Side-chain replacements in a minibinder against a MarR-type protein

A tyrosine on one of the target's strands was the landmark of this site, with two helices of the starting binder each resting a side chain against it. The target was an HTH marR-type domain-containing protein, and the binder was a 70-residue, three-helix minibinder. All structures and binding effects here were predicted by a model, so experiments could tell a different story.

Target sequence: MDGPRDRNVFGAFALMISEDIVRASSSRAPEEGPAASALALIAHKPGLSVRMLAIGVGLSHAAAVRLADRLTTQGLIESRATSTDGRVRSLYLTSAGQEASAAVLAARDEVIAEGLSILNKGEMKFLADIAERVLRARLENLEHSYRICRLCCYEGCTDCPIDAELHERGLDRA

Starting binder: MTLTEEQFFKIAEKLQESFGKMSYKLGRKFQHINRKFWKNAGNEKKQKKLLKKLKELYKEFLKELKERSQ

Structure prediction before any mutation:
């Protein structure tokens, strides 16, 4: 069984890496807070509804509407009403939004690479394999996947373990 | 939105509404095409190629759906 030292060490590591990721991502975002995640999430899932954006970035629906409106005013996103329900808005990045999202994700990738640079390739693979096991085991549902993946780079995550787990459990059905 | 984007949006909306009925392989192809299409905003030539791929995928989905219901 693991001891309290091992849990303490992991906790410190997790806080350090998480804070680095948030800081780096925010430094490239148009504003502080969830805008970095919003841009990354819309890049990952074009057509995302405002409801699912709110869930993914941890905002109330009203706050997500206001964030989407600010990003729209800045020329970074566009919205369209769906044909089946005119009240549902689907979100898309503009060309400027794609550039902003790419900058956010590049900063996030750079800080992870630098923060873990003392690990050799085998150690990094081992760490990623362990993280995948925990992510798959702790995944709750489709909505939870939006929270987990809110800063994921689509192009860097071939064979996504979250998508695979959702599919295996039948949770990717609307 | 351009005409190409309007056509893409209408088909993509139908596929998104039916995502849970798509096979895993087809769903992954749809997600890839959708991401690439909007990433290429402002590039009409690339977007037209991706629209053609989406139309082909939609036909494949309808064929899969019909085969399952028989």
């Amino acid at each position: 069984m693991d001891g309290p030292r091992d849990r303490n060490v992991f906790g410190a590591f997790a806080l350090m890496i998480s804070e680095d990721i948030v800081r780096a991502s925010s430094s490239r975002a148009p504003e502080e807070g969830p805008a970095a995640s919003a841009l990354a999430l819309i890049a990952h899932k074009p057509g995302l509804s405002v409801r699912m954006l709110a869930i993914g970035v941890g905002l109330s629906h009203a706050a997500a509407v206001r964030l989407a409106d600010r990003l729209t005013t800045q020329g970074l996103i566009e919205s369209r009403a769906t044909s089946t329900d005119g009240r549902v808005r689907s979100l898309y990045l503009t060309s400027a939004g794609q550039e902003a999202s790419a900058a956010v994700l590049a900063a996030r990738d750079e800080v992870i690479a630098e923060g873990l640079s003392i690990l050799n390739k085998g150690e990094m693979k081992f760490l990623a394999d362990i993280a995948e096991r925990v992510l798959r085991a702790r995944l709750e549902n489709l909505e939870h996947s939006y929270r987990i993946c809110r800063l994921c780079c689509y192009e860097g995550c071939t064979d996504c373990p979250i998508d695979a787990e959702l599919h295996e459990r039948g949770l990717d059905r609307a | 939105m351009t005409l190409t984007e309007e056509q893409f949006f209408k088909i993509a909306e139908k596929l998104q509404e039916s995502f849970g009925k798509m096979s895993y392989k087809l769903g992954r192809k749809f997600q890839h095409i959708n991401r690439k299409f909007w990433k290429n905003a402002g590039n009409e030539k690339k977007q037209k190629k991706l629209l053609k791929k989406l139309k082909e995928l939609y036909k494949e989905f309808l064929k899969e759906l019909k085969e399952r219901s028989q």

That tyrosine was target Y92. Each variant was made from the best binder so far, called the parent.

Variant 1. Q31H and W38M came together in helix 2. Binder Q31 had grazed target K45 and D163, while binder W38 lay against target P46 and Y92, its backbone hydrogen-bonded to target Q98. The prediction for the pair was that binding went down, so the parent stayed. No reliable pose emerged, and neither replacement could be blamed alone.

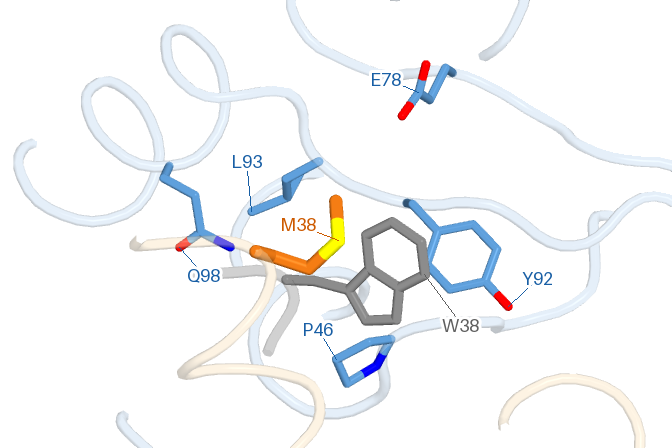
W38M near target P46, Y92 and Q98, with the old side chain gray, the new one orange and target residues blue. Here and below, any dashes link polar atoms that lie close in one sampled model; the text goes by what most predictions agree on, which may be fewer bonds.

Variant 2. F9I changed a helix 1 residue that rested on target R80 and Y92. Relative to the parent, it made a far better predicted binder and was carried forward. Isoleucine kept both partners, and binder M1 gained packing with target E78 and Y92, although a little packing was lost elsewhere. The smaller, branched side chain may have let the helix settle more comfortably.

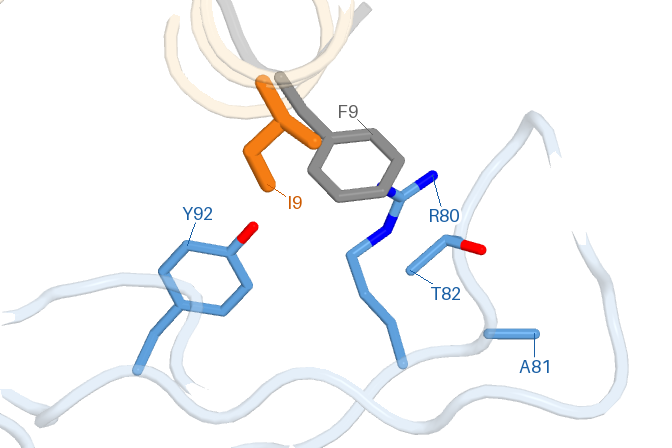
F9I beside target R80, T82 and Y92.

Variant 3. Q16R replaced a helix 1 glutamine that touched target A174. With it in place, predicted binding fell sharply, and it was dropped. The arginine traded that contact for a hydrogen bond to the backbone of target P46, which did not readily explain so large a loss.

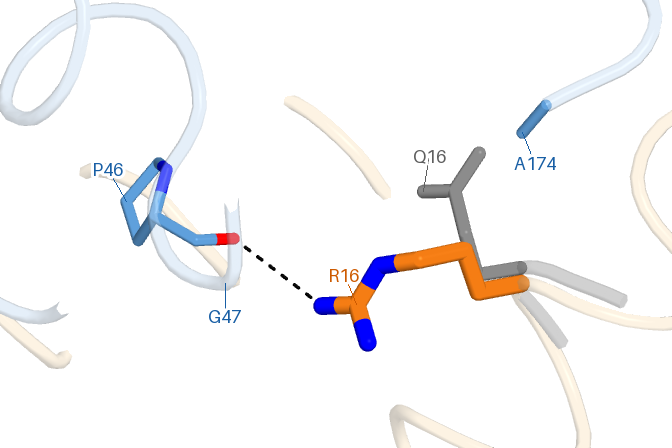
Q16R with target P46, G47 and A174.

Variant 4. N34I replaced a helix 2 asparagine that sat against target P46 and hydrogen-bonded to its backbone. The variant was modelled to engage the target far less strongly than the parent, which was retained. Its placement was uncertain, but an isoleucine side chain cannot make that hydrogen bond, a plausible cause.

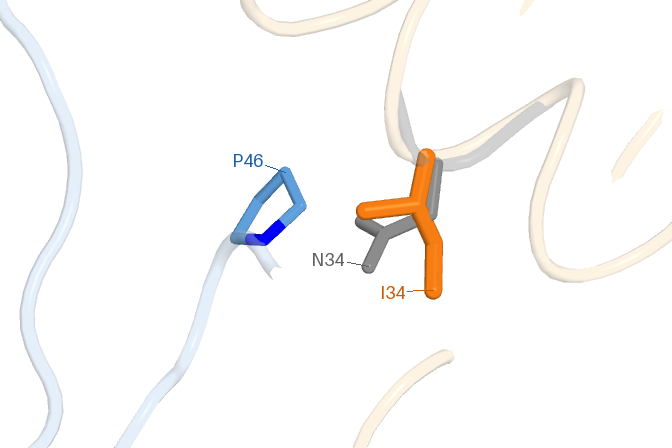
N34I, laid onto the parent's pose, beside target P46.

Variant 5. E13R reversed a charge in helix 1. The glutamate had formed a salt bridge with target R80, touched target T82 and hydrogen-bonded to both the backbone and side chain of target S83. The replacement severely compromised predicted affinity and was discarded. No dependable pose was found; repulsion from target R80 probably contributed.

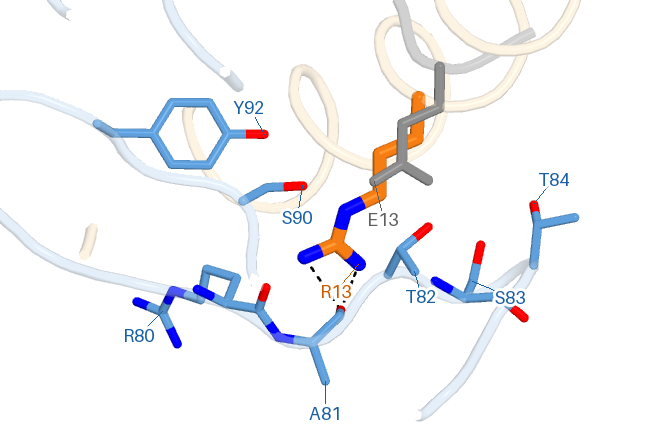
E13R near target R80, T82 and S83.

Variant 6. R35L replaced a helix 2 arginine that hydrogen-bonded to target H44 and Y154 and packed against both and target P46, close to the like charge of target K45. The computed call was that binding went down, so arginine stayed. Leucine still touched target H44 and P46 but lost the hydrogen bonds, suggesting that packing alone was insufficient.

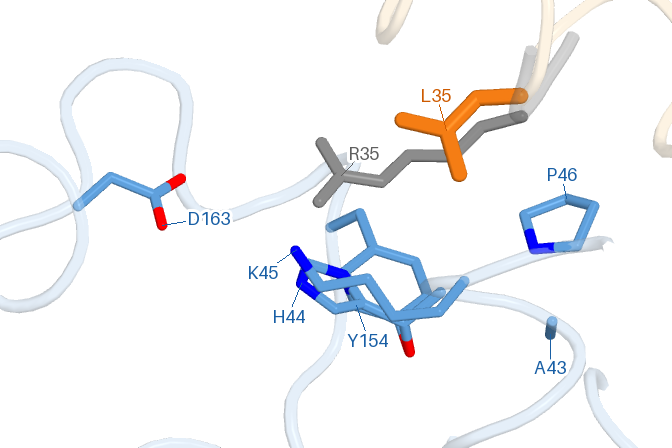
R35L among target H44, K45, P46 and Y154.

Variant 7. I9Q put an amide where the binder's isoleucine met target R80 and Y92. Relative to the parent, it gave a far poorer predicted binder and was not kept. The model could not place it reliably. A polar group presumably suited the tyrosine ring and the arginine's hydrocarbon stem less well.

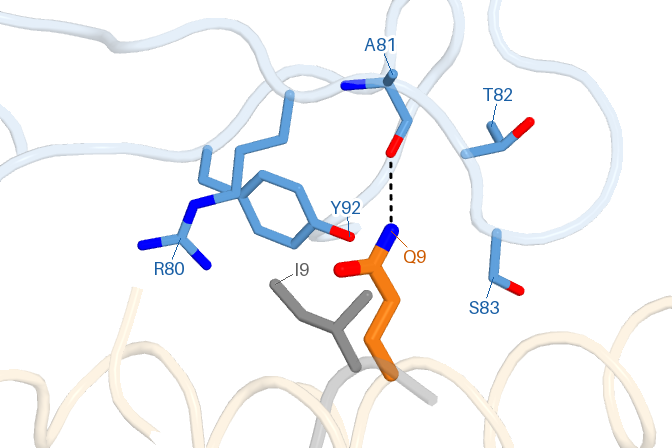
I9Q near target R80, A81 and Y92.

Variant 8. R35K shortened the binder arginine that contacted target H44, P46 and Y154, preserving its charge. With lysine in place, predicted binding fell steeply, and the parent stood. There was no trustworthy pose to inspect. Taken with R35L, this suggested that the position depended on arginine's flat guanidinium group and its several hydrogen-bond donors.

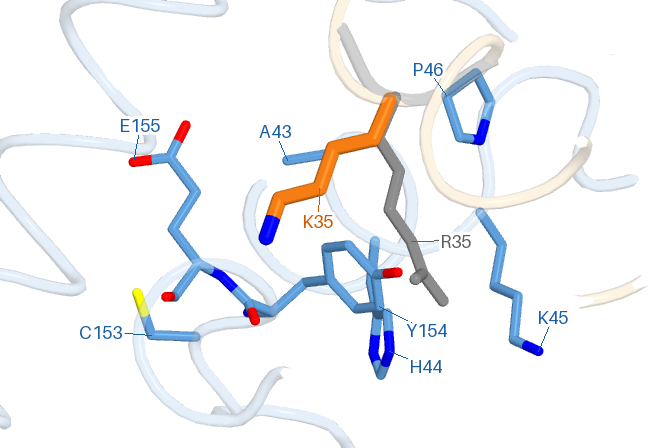
R35K, laid onto the parent's pose, near target H44, P46 and Y154.

Variant 9. A41R lengthened a binder loop residue that had touched only target S95. The variant was predicted to engage the target more strongly and became the parent. Arginine made a salt bridge with target E78, hydrogen-bonded to the backbone of target L93 and lay along target T94, while its own backbone bonded to target S95. These additions likely outweighed the lost contact between binder M1 and target E78.

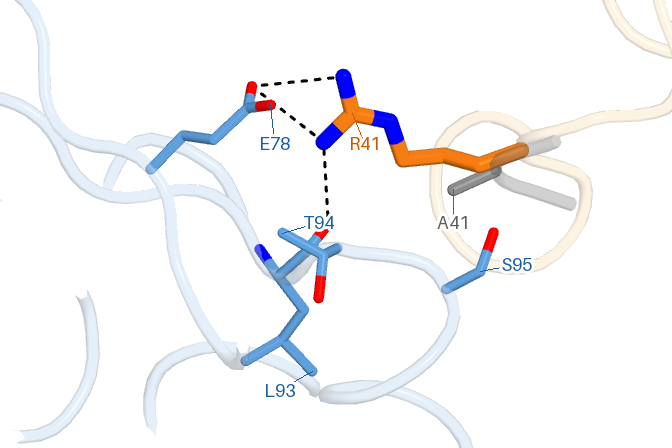
A41R with target E78, L93, T94 and S95.

Variant 10. W38K replaced the binder tryptophan lying on target P46 and Y92. It badly compromised computed affinity, so tryptophan remained. No convincing pose resulted. A broad ring stacks well against proline and tyrosine, and flexible lysine probably could not substitute, a reading also consistent with the earlier pair containing W38M.

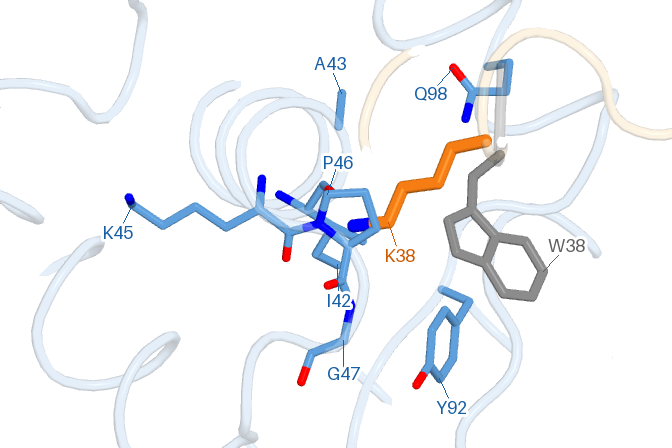
W38K, laid onto the parent's pose, near target P46, Y92 and Q98.

Variant 11. R41H changed the binder arginine that spanned target E78, L93, T94 and S95. The prediction was that binding went down, and the parent was kept. Histidine hydrogen-bonded only to target S95, apparently lacking the reach and charge for the salt bridge.

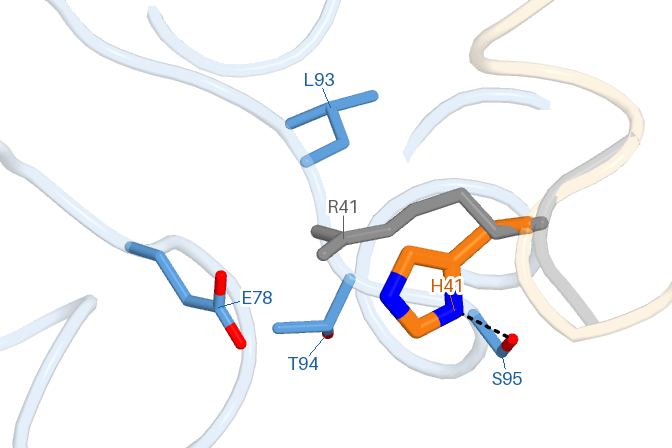
R41H with target E78, L93, T94 and S95.

Variant 12. R41K offered the same four target residues a different positive side chain. Relative to the parent, it made a far poorer binder in the model and was set aside. Lysine retained only the packing on target T94. Charge alone seemed inadequate, perhaps because a single amine could not bridge target E78 and the backbone of target L93.

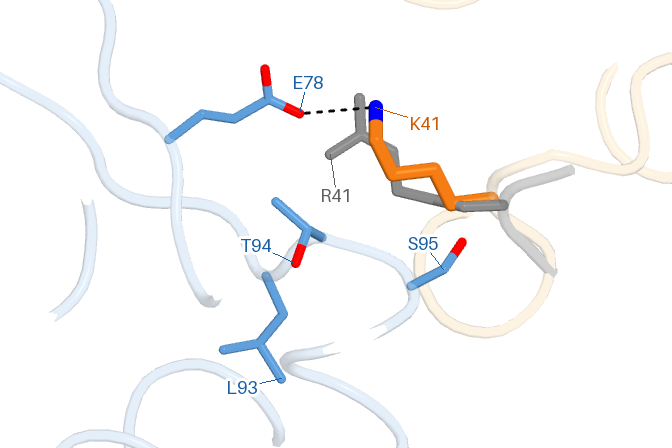
R41K with target E78, L93, T94 and S95.

Variant 13. K10E and Q31D were made together. Binder K10 had no lasting target contact, and binder Q31 only brushed target K45 and D163. With both in place, predicted binding rose, and both were carried forward. The aspartate formed a salt bridge with target K45 despite the nearby negative charge of target D163, against which binder R28 now packed. Binder E10 made no steady contact. The salt bridge was a plausible cause, but neither replacement was tested alone.

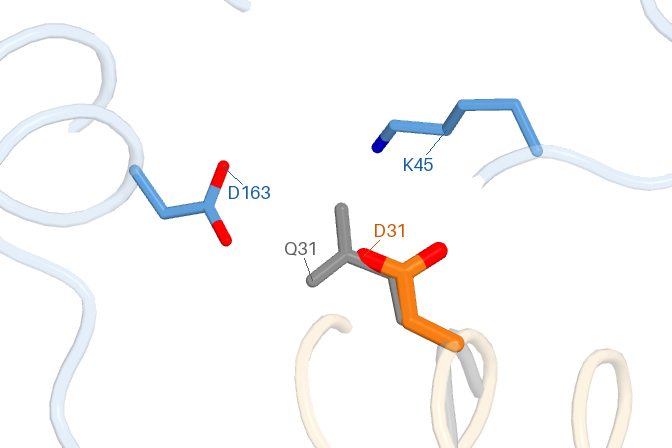
Q31D beside target K45 and D163.

Variant 14. I9F and R41A restored two starting residues, replacing the isoleucine on target R80 and Y92 and the arginine that reached target E78. The variant was expected to engage the target far less strongly than the parent and was dropped. Phenylalanine kept the same partners, while alanine had no stable contact. Given the earlier single replacements, both reversions probably contributed.

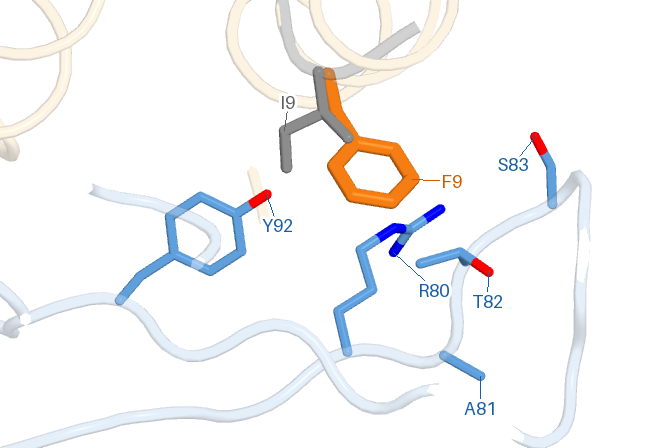
I9F near target R80, T82 and Y92.

Variant 15. K55E reversed a charge on helix 3, at a position with no persistent target contact. It left predicted affinity about the same, and the parent stayed. Glutamate found no partner either, presumably being too far from the target.

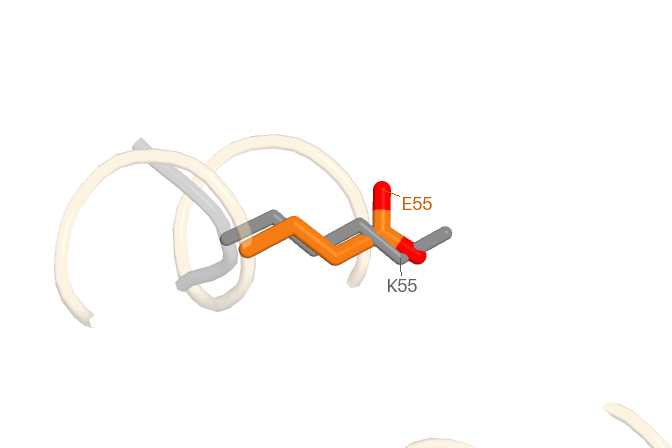
K55E, with no target residue close enough to draw.

Variant 16. R68K altered another helix 3 residue outside the interface. The computed call was that binding stayed roughly flat, and the replacement was not adopted. Lysine likewise made no steady contact, which probably explained the indifference.

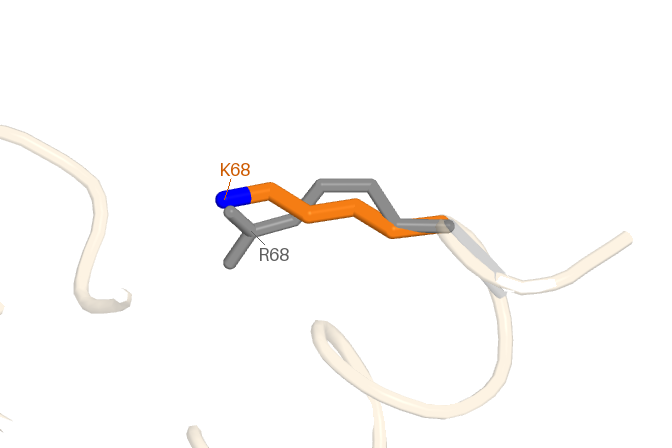
R68K, with no target residue near enough to show.

Variant 17. I9Q again replaced the isoleucine on target R80 and Y92, now in a parent carrying E10, D31 and R41. Relative to that parent, it made a poorer predicted binder, so isoleucine stayed. This time glutamine could be seen touching target Y92 and hydrogen-bonding to target R80 and the backbone of target A81. Those bonds may not have repaid the cost of taking an amide out of water.

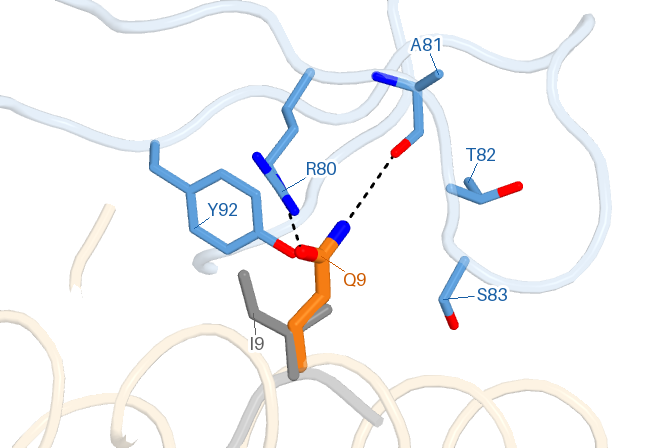
I9Q with target R80, A81 and Y92.

The best design overall was variant 13, carrying F9I, K10E, Q31D and A41R. It was predicted to bind far better than the starting binder, with a confidently modelled interface.

Final binder: MTLTEEQFIEIAEKLQESFGKMSYKLGRKFDHINRKFWKNRGNEKKQKKLLKKLKELYKEFLKELKERSQ

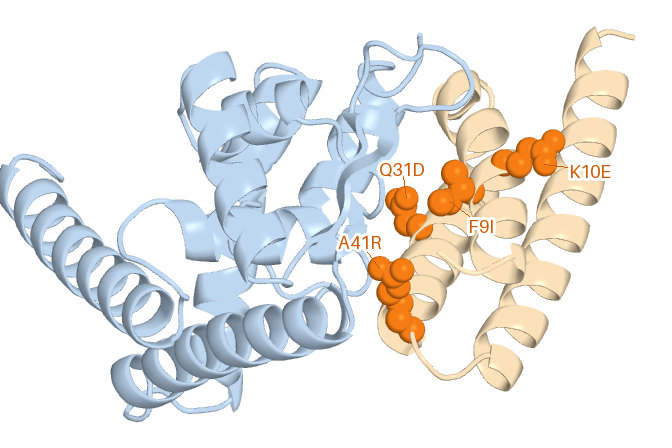
The whole final complex, with the target pale blue, the binder pale orange and side chains that differ from the start as orange spheres.

On binder helix 1, the predictions favored a compact hydrophobic residue at position 9 against target R80 and Y92, with isoleucine ahead of phenylalanine and glutamine, and glutamate at 13 facing target R80 and S83. On helix 2 they favored asparagine at 34 for the backbone of target P46, arginine at 35 for target H44 and Y154, and tryptophan at 38 across target P46 and Y92. In the following loop, arginine at 41 best engaged target E78 and L93. Aspartate at binder position 31, opposite target K45, was favored in combination with K10E. Binder E6, E17, Y24, R28 and K39 also made contacts but were never varied.

The predictions argued against using lysine as a stand-in for arginine at binder positions 35 and 41, introducing positive charge at 13, 16 or 38, and swapping the hydrogen-bonding side chains at 34 and 35 for aliphatic ones. They were indifferent to the replacements tried on helix 3.